# Editing a nanobody against a betaproteobacterial copper-binding protein

The starting design was a nanobody (VHH) aimed at a copper-binding protein from Betaproteobacteria. All structures and binding changes here were computed, not measured.

Target sequence: MKSLLSALAAASLVLAFPAHSAEELSEGTVRKIDAPAQRVMVQHGPIKNLGMGPMTMMFKAKDAAMLKTIKEGDKVRFRVEDIGGEYTITRIEAAK

Starting nanobody: EVQLVESGGGLVQAGGSLRLSCVASGIKLSRRPVAWYRQPPGNERDWVATIFEDFTSYADSVKGRFTVSRDNAKNTLYLQMNSLEPEDTATYYCWDARSQIWGQGTLVTVSS

A model of the two together, with the target as the first chain:
């Protein structure tokens, strides 16, 4: 007997939403790193989770170790959140 | 209620200067990233300048000609535009990152 039920299971996985792309990353280029202040200047494109348009801005890094993973001129993907009124990078990684 | 009201636009000859103002109510501009954007006729809105605390930044196309500043006592953002070019013709908007509120815009027309 031919089973036709297995084809329907694959379709349901396509409709499962990831957690609203909570891991959605913004893109930018590192312009300056201020390690003593735990800040980084990023020339970035749109930041959708904050409704922020493209600009160059200074962000706080959530922890100092993040700044050791990047260099000025690096293209990066990053996540920024409004934490207590301070725009804070919570995730950052090299684009390449 | 948060409001941003731009003013100071107008018609100006190339090489001239204008100063735009953005008066805020319902928020304190001193505590948030605020920016100028512009939308040329028939084009997308482009970033121009940002100010946040003592940090300022500019788009390459305006660097050296435009200066963003803030008067915290008047809760007002300024854009000083010098050496204006016809390509600077646009509606200029101020924008507040936290509330995500735009002003209504002020039109700048630069004639050749």
């Amino acid at each position: 007997m031919k089973s036709l039920l297995s084809a329907l299971a694959a379709a349901s996985l396509v409709l499962a939403f990831p957690a609203h792309s909570a891991e959605e990353l913004s893109e930018g280029t590192v312009r300056k790193i201020d390690a003593p202040a735990q800040r980084v200047m990023v020339q970035h494109g749109p930041i959708k989770n904050l409704g922020m348009g493209p600009m160059t801005m200074m962000f706080k890094a959530k922890d100092a170790a993040m700044l050791k993973t990047i260099k000025e001129g690096d293209k990066v993907r990053f996540r920024v959140e409004d934490i207590g009124g301070e725009y804070t990078i919570t995730r950052i990684e090299a684009a390449k | 209620e948060v409001q941003l009201v731009e003013s100071g636009g107008g018609l100006v000859q190339a090489g001239g200067s204008l100063r735009l103002s953005c008066v805020a109510s319902g928020i304190k501009l001193s505590r948030r990233p605020v920016a100028w954007y512009r939308q040329p006729p028939g084009n997308e809105r482009d970033w121009v300048a940002t100010i946040f605390e003592d940090f300022t930044s500019y788009a390459d196309s305006v660097k050296g000609r435009f200066t963003v500043s803030r008067d915290n006592a008047k809760n007002t953002l300024y854009l000083q535009m010098n050496s204006l070019e016809p390509e600077d013709t646009a509606t200029y908007y101020c924008w507040d990152a936290r509330s995500q509120i735009w002003g209504q815009g002020t039109l700048v027309t630069v004639s050749s």

Numbering runs sequentially along each chain, not by an antibody scheme. Residues belong to the nanobody unless marked as the target's.

The nanobody sat over a methionine-rich stretch of the target. Framework residues Y37 and W47 met target P54 and M55, while P33 in CDR1 and F55 in CDR2 covered target M57. On either side were salt bridges, from E53 in CDR2 to target R39 and from R98 in CDR3 to target D82. Each mutant was built on the running best and compared with it.

## 1. T50W and W95H

T50 in CDR2 rested against target M55, and W95 in CDR3 lay over target G51, M52 and M55. Predicted affinity was far lower with these edits. No reliable pose emerged. Tryptophan may have crowded the space beside target M55, but its effect could not be separated from that of the histidine.

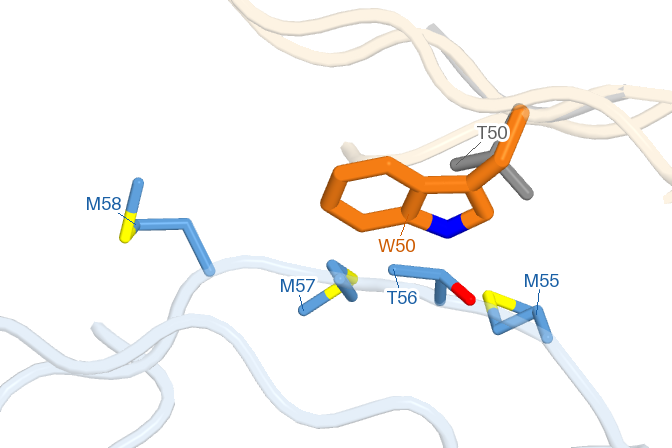
T50W laid onto the earlier pose near target M55, T56, M57 and M58, with the old side chain gray, the new one orange and target residues blue. Dashes in these pictures mark polar contacts in a single prediction; the discussion ignores those that don't recur across predictions.

## 2. R98K

Besides its salt bridge to target D82, R98 touched target G85 and hydrogen-bonded to its backbone. Predicted affinity was essentially unchanged, and the starting design stayed. Lysine only grazed target G85 and Y87, suggesting that arginine's bonds at this edge added little overall.

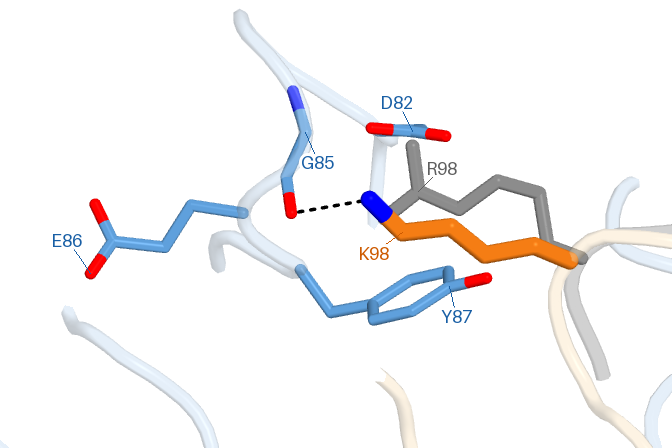
R98K with target D82, G85, E86 and Y87.

## 3. P33Y and R98L

P33 nestled against target M57 and Y87, and R98 reached target D82 and G85. The pair was predicted to destabilize the complex severely. The binding mode was uncertain. Either a bulky ring in proline's place or the loss of positive charge near an aspartate could have contributed.

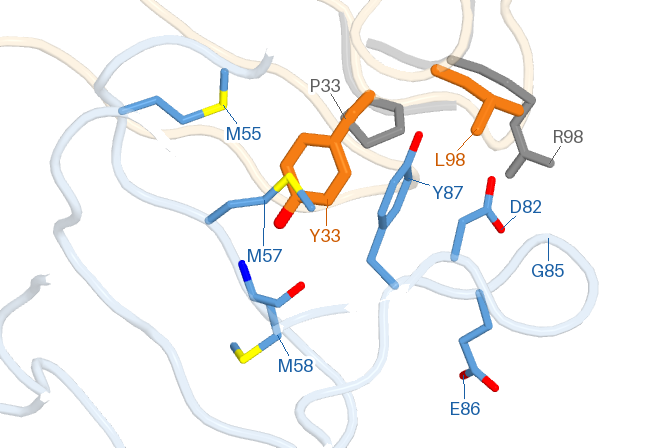
P33Y and R98L laid onto the earlier pose, with target M55, M57, M58, D82 and Y87 among the residues drawn.

## 4. W95F and Q100M

W95 covered target G51, M52 and M55, while Q100 in CDR3 hydrogen-bonded to the backbone of target L50. Predicted affinity decreased. The mutant could not be placed with confidence. Methionine lacks glutamine's hydrogen-bonding amide and phenylalanine offers less surface than tryptophan, but neither edit was tested alone.

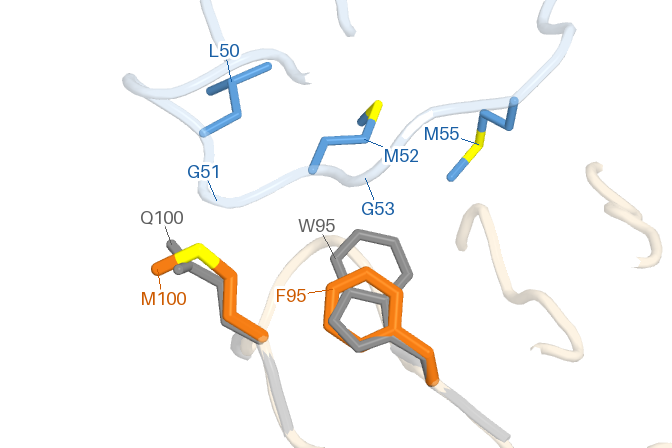
W95F and Q100M laid onto the earlier pose near target L50, G51, M52, G53 and M55.

## 5. P33H

This mutant changed only the proline touching target M57 and Y87. Its predicted affinity was lower. There was no dependable pose to inspect, but together with the tyrosine mutant it hinted that a flat aromatic ring fitted poorly here.

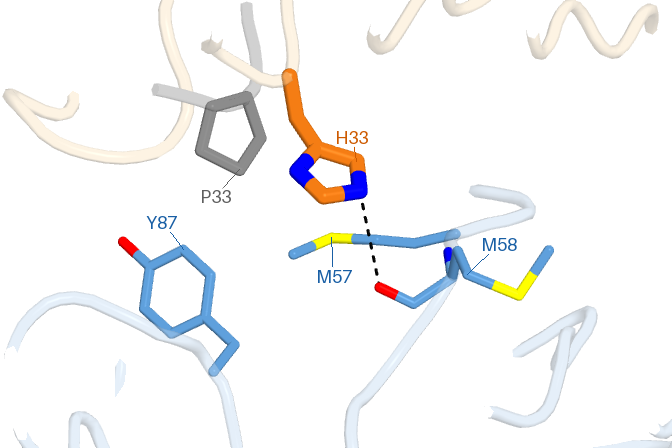
P33H with target M57, M58 and Y87.

## 6. A97V

A97 in CDR3 leaned on target Y87. Valine left predicted affinity about level and was not kept. It retained that contact and also reached target M52, so there seemed to be room for a larger nonpolar group but little reward for it.

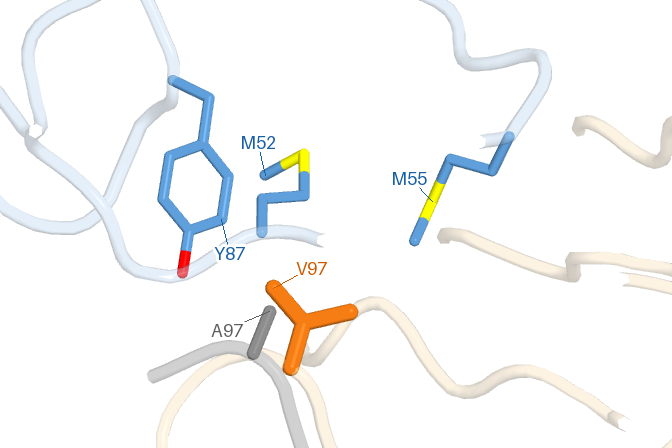
A97V with target M52, M55 and Y87.

## 7. W95Q

Glutamine replaced the tryptophan spread over target G51, M52 and M55. Predicted affinity hardly moved, and the edit was not adopted. Q95 merely brushed target G51, and R98 lost its hold on target G85. The contacts did not explain this tolerance, but the large ring appeared dispensable. That cast suspicion on the accompanying edits in mutants 1 and 4.

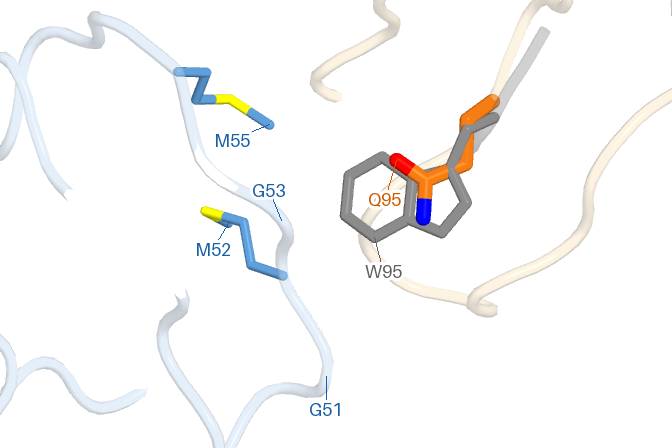
W95Q with target G51, M52, G53 and M55.

## 8. A35P

A35, at the end of CDR1, made only glancing contact with target M55. Proline was predicted to destabilize the complex. The resulting pose was unreliable. Proline restricts the backbone and removes its amide hydrogen, so it may have disturbed the nanobody's own strand.

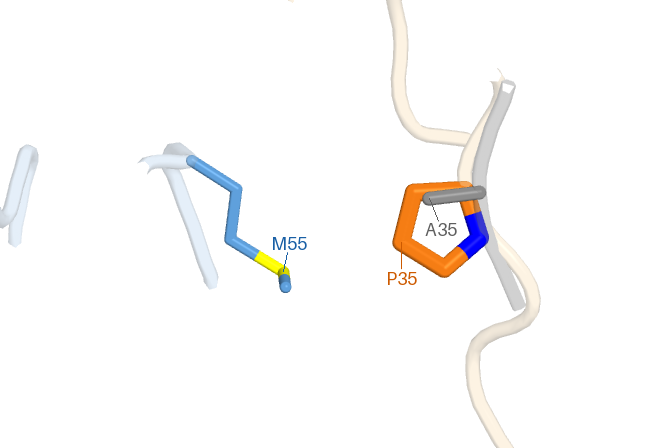
A35P with target M55.

## 9. F52Y and D54T

Both positions were in CDR2, where F52 skimmed target M57 and M58 and D54 had no lasting target contact. Predicted affinity increased, and this mutant became the running best.

Y52 settled against target M57 and Y87, while T54 stayed clear of the target. Elsewhere, R98 let go of target G85, and E53 came near the like-charged target E86. Closer packing by tyrosine was a plausible source of the gain, though removing the charge at position 54 may also have helped.

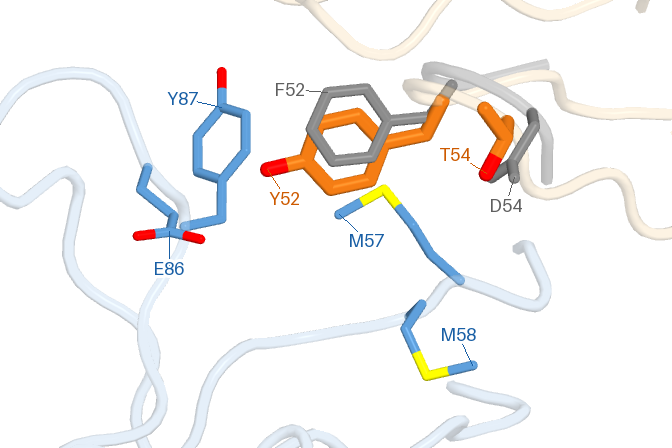
F52Y and D54T with target M57, M58, E86 and Y87.

## 10. S57D and Q100N

S57 in CDR2 touched target T56 and hydrogen-bonded to its backbone, and Q100 bonded to the backbone of target L50. Predicted affinity was lower than for the running best. No pose was well supported. Aspartate cannot donate a hydrogen bond as serine does, and asparagine has less reach than glutamine, so either could have cost a backbone contact.

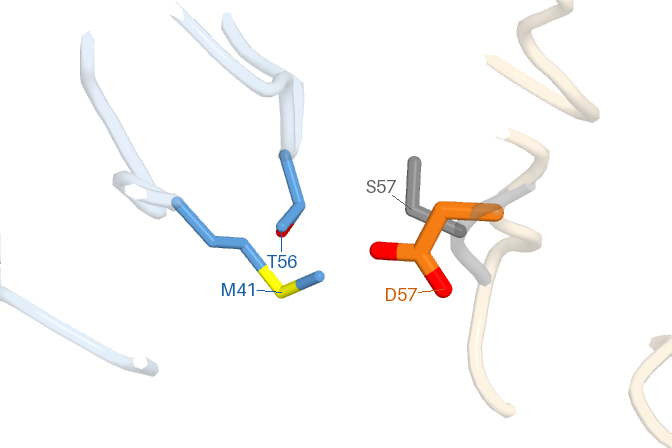
S57D with target M41 and T56.

## 11. T50Q and A97S

T50 sat against target M55 and A97 against target Y87. Predicted affinity decreased sharply. The modelled arrangement was too uncertain to read. As in mutant 1, a larger residue at position 50 accompanied a large loss, suggesting tight space, although the more polar serine could have shared the blame.

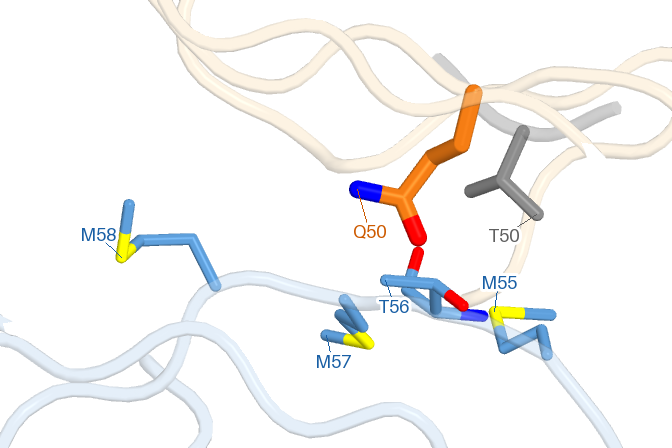
T50Q with target M55, T56, M57 and M58.

## 12. P33Q

The CDR1 proline still lay against target M57 and Y87. Glutamine was predicted to stabilize the complex greatly, and the edit was carried forward.

The pose shifted. Q33 fitted against target M57 and M58 and hydrogen-bonded to the M58 backbone. Y52 moved from target M57 to M58 and bonded to target R39, while T50 gained a bond to the target T56 backbone. Y37 lost its bond to target P54, and E53 left the vicinity of target E86.

A slim, flexible amide could probably reach the strand's backbone where proline and the aromatic rings could not, although those rings were tested before mutant 9's edits.

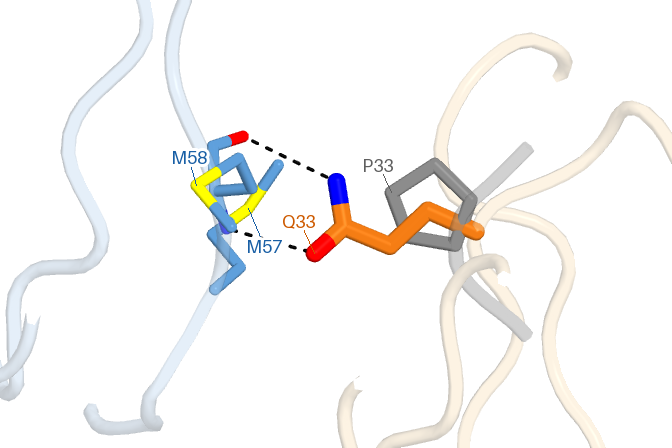
P33Q with target M57 and M58, the old binder laid onto the new pose.

## 13. Q100K

In the shifted pose, Q100 hydrogen-bonded to target Y87 as well as the target L50 backbone. Predicted affinity was higher with lysine, making this the running best.

K100 formed a salt bridge with target D82, bonded to the target G85 backbone and lay along target Y87. S57 regained its bond to target T56, T50 came away from target M55, and W95 traded target M52 and M55 for Y87. Lysine probably suited this pocket because its hydrocarbon stem could rest on the ring while its charged tip met the aspartate.

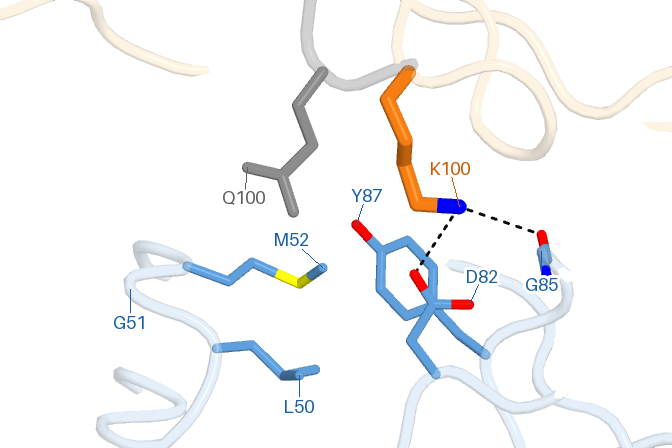
Q100K with target L50, G51, M52, D82, G85 and Y87.

## 14. Y52T

Y52 lay against target R39 and M58 and hydrogen-bonded to the arginine. With threonine, predicted affinity was much lower. T52 scarcely reached target M58 and the pose moved, with T50 losing its bond to target T56 and Y37 gaining one. Threonine kept a hydroxyl but apparently lacked the length and surface to span both target residues.

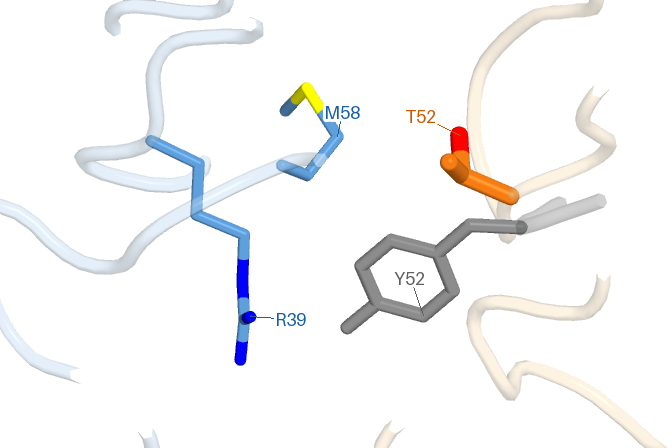
Y52T with target R39 and M58.

## 15. Y52D

Aspartate replaced the same tyrosine between target R39 and M58. Predicted affinity decreased, though less than with threonine. D52 formed a salt bridge with target R39 but did not cover target M58, and E53 moved away from the like-charged target D34. Charge pairing seemed to compensate only partly for the missing ring.

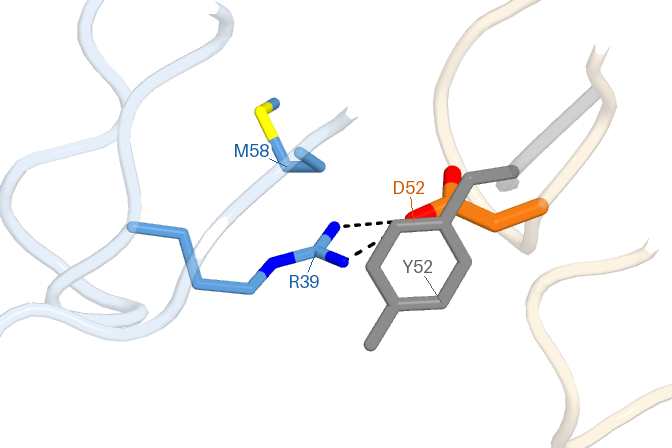
Y52D with target R39 and M58.

## 16. E53D

E53 formed a salt bridge with target R39 but also sat near the negative target D34. Shortening it made no real difference to predicted affinity, so glutamate stayed. D53 had no persistent target contact. Losing an attraction and a repulsion together may have roughly cancelled out.

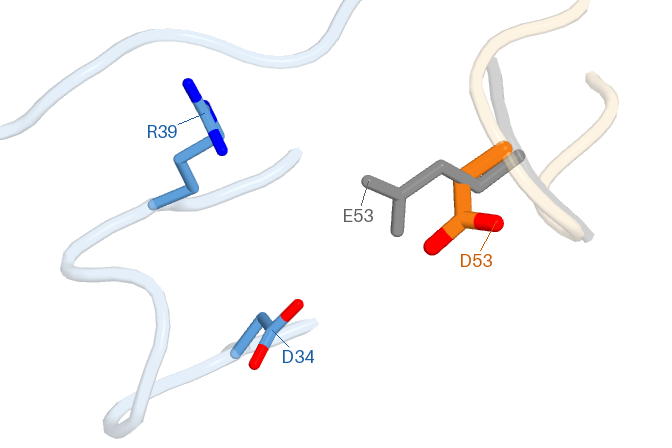
E53D with target D34 and R39.

## The best design

Mutant 13 was the best overall, carrying P33Q, F52Y, D54T and Q100K. Its predicted affinity was far higher than that of the starting design, and its interface was modelled with confidence.

Final nanobody: EVQLVESGGGLVQAGGSLRLSCVASGIKLSRRQVAWYRQPPGNERDWVATIYETFTSYADSVKGRFTVSRDNAKNTLYLQMNSLEPEDTATYYCWDARSKIWGQGTLVTVSS

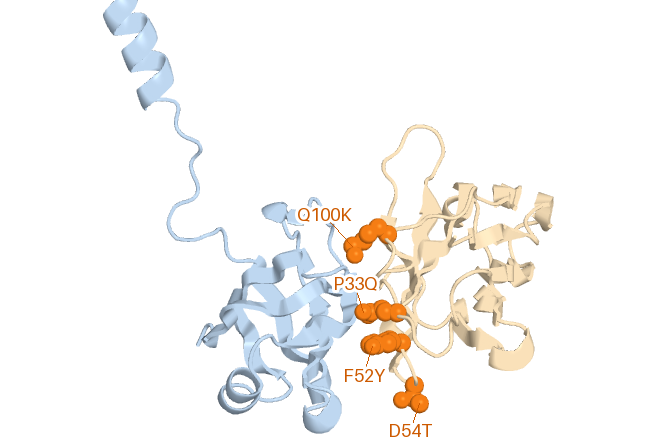
The final complex, with the target pale blue, the binder pale orange and side chains that differ from the start as orange spheres.

## What this target wants from a binder

The predictions favored a binder that covered the target's M55–M58 strand while hydrogen-bonding to its backbone. Q33 did both with a flexible amide, and the small hydroxyl residues T50 and S57 bonded to target T56. W47 and F55 supplied aromatic cover, though neither was varied. On the flanks, the predictions favored tyrosine at position 52, spanning target R39 and M58, and lysine at 100, meeting target D82, G85 and Y87.

The substitutions W95Q, A97V, R98K and E53D were each about neutral. The predictions argued against histidine at 33, proline at 35 and short side chains at 52. Larger residues at 50, tyrosine at 33 and aspartate at 57 also looked unfavorable, but were tried only alongside other edits.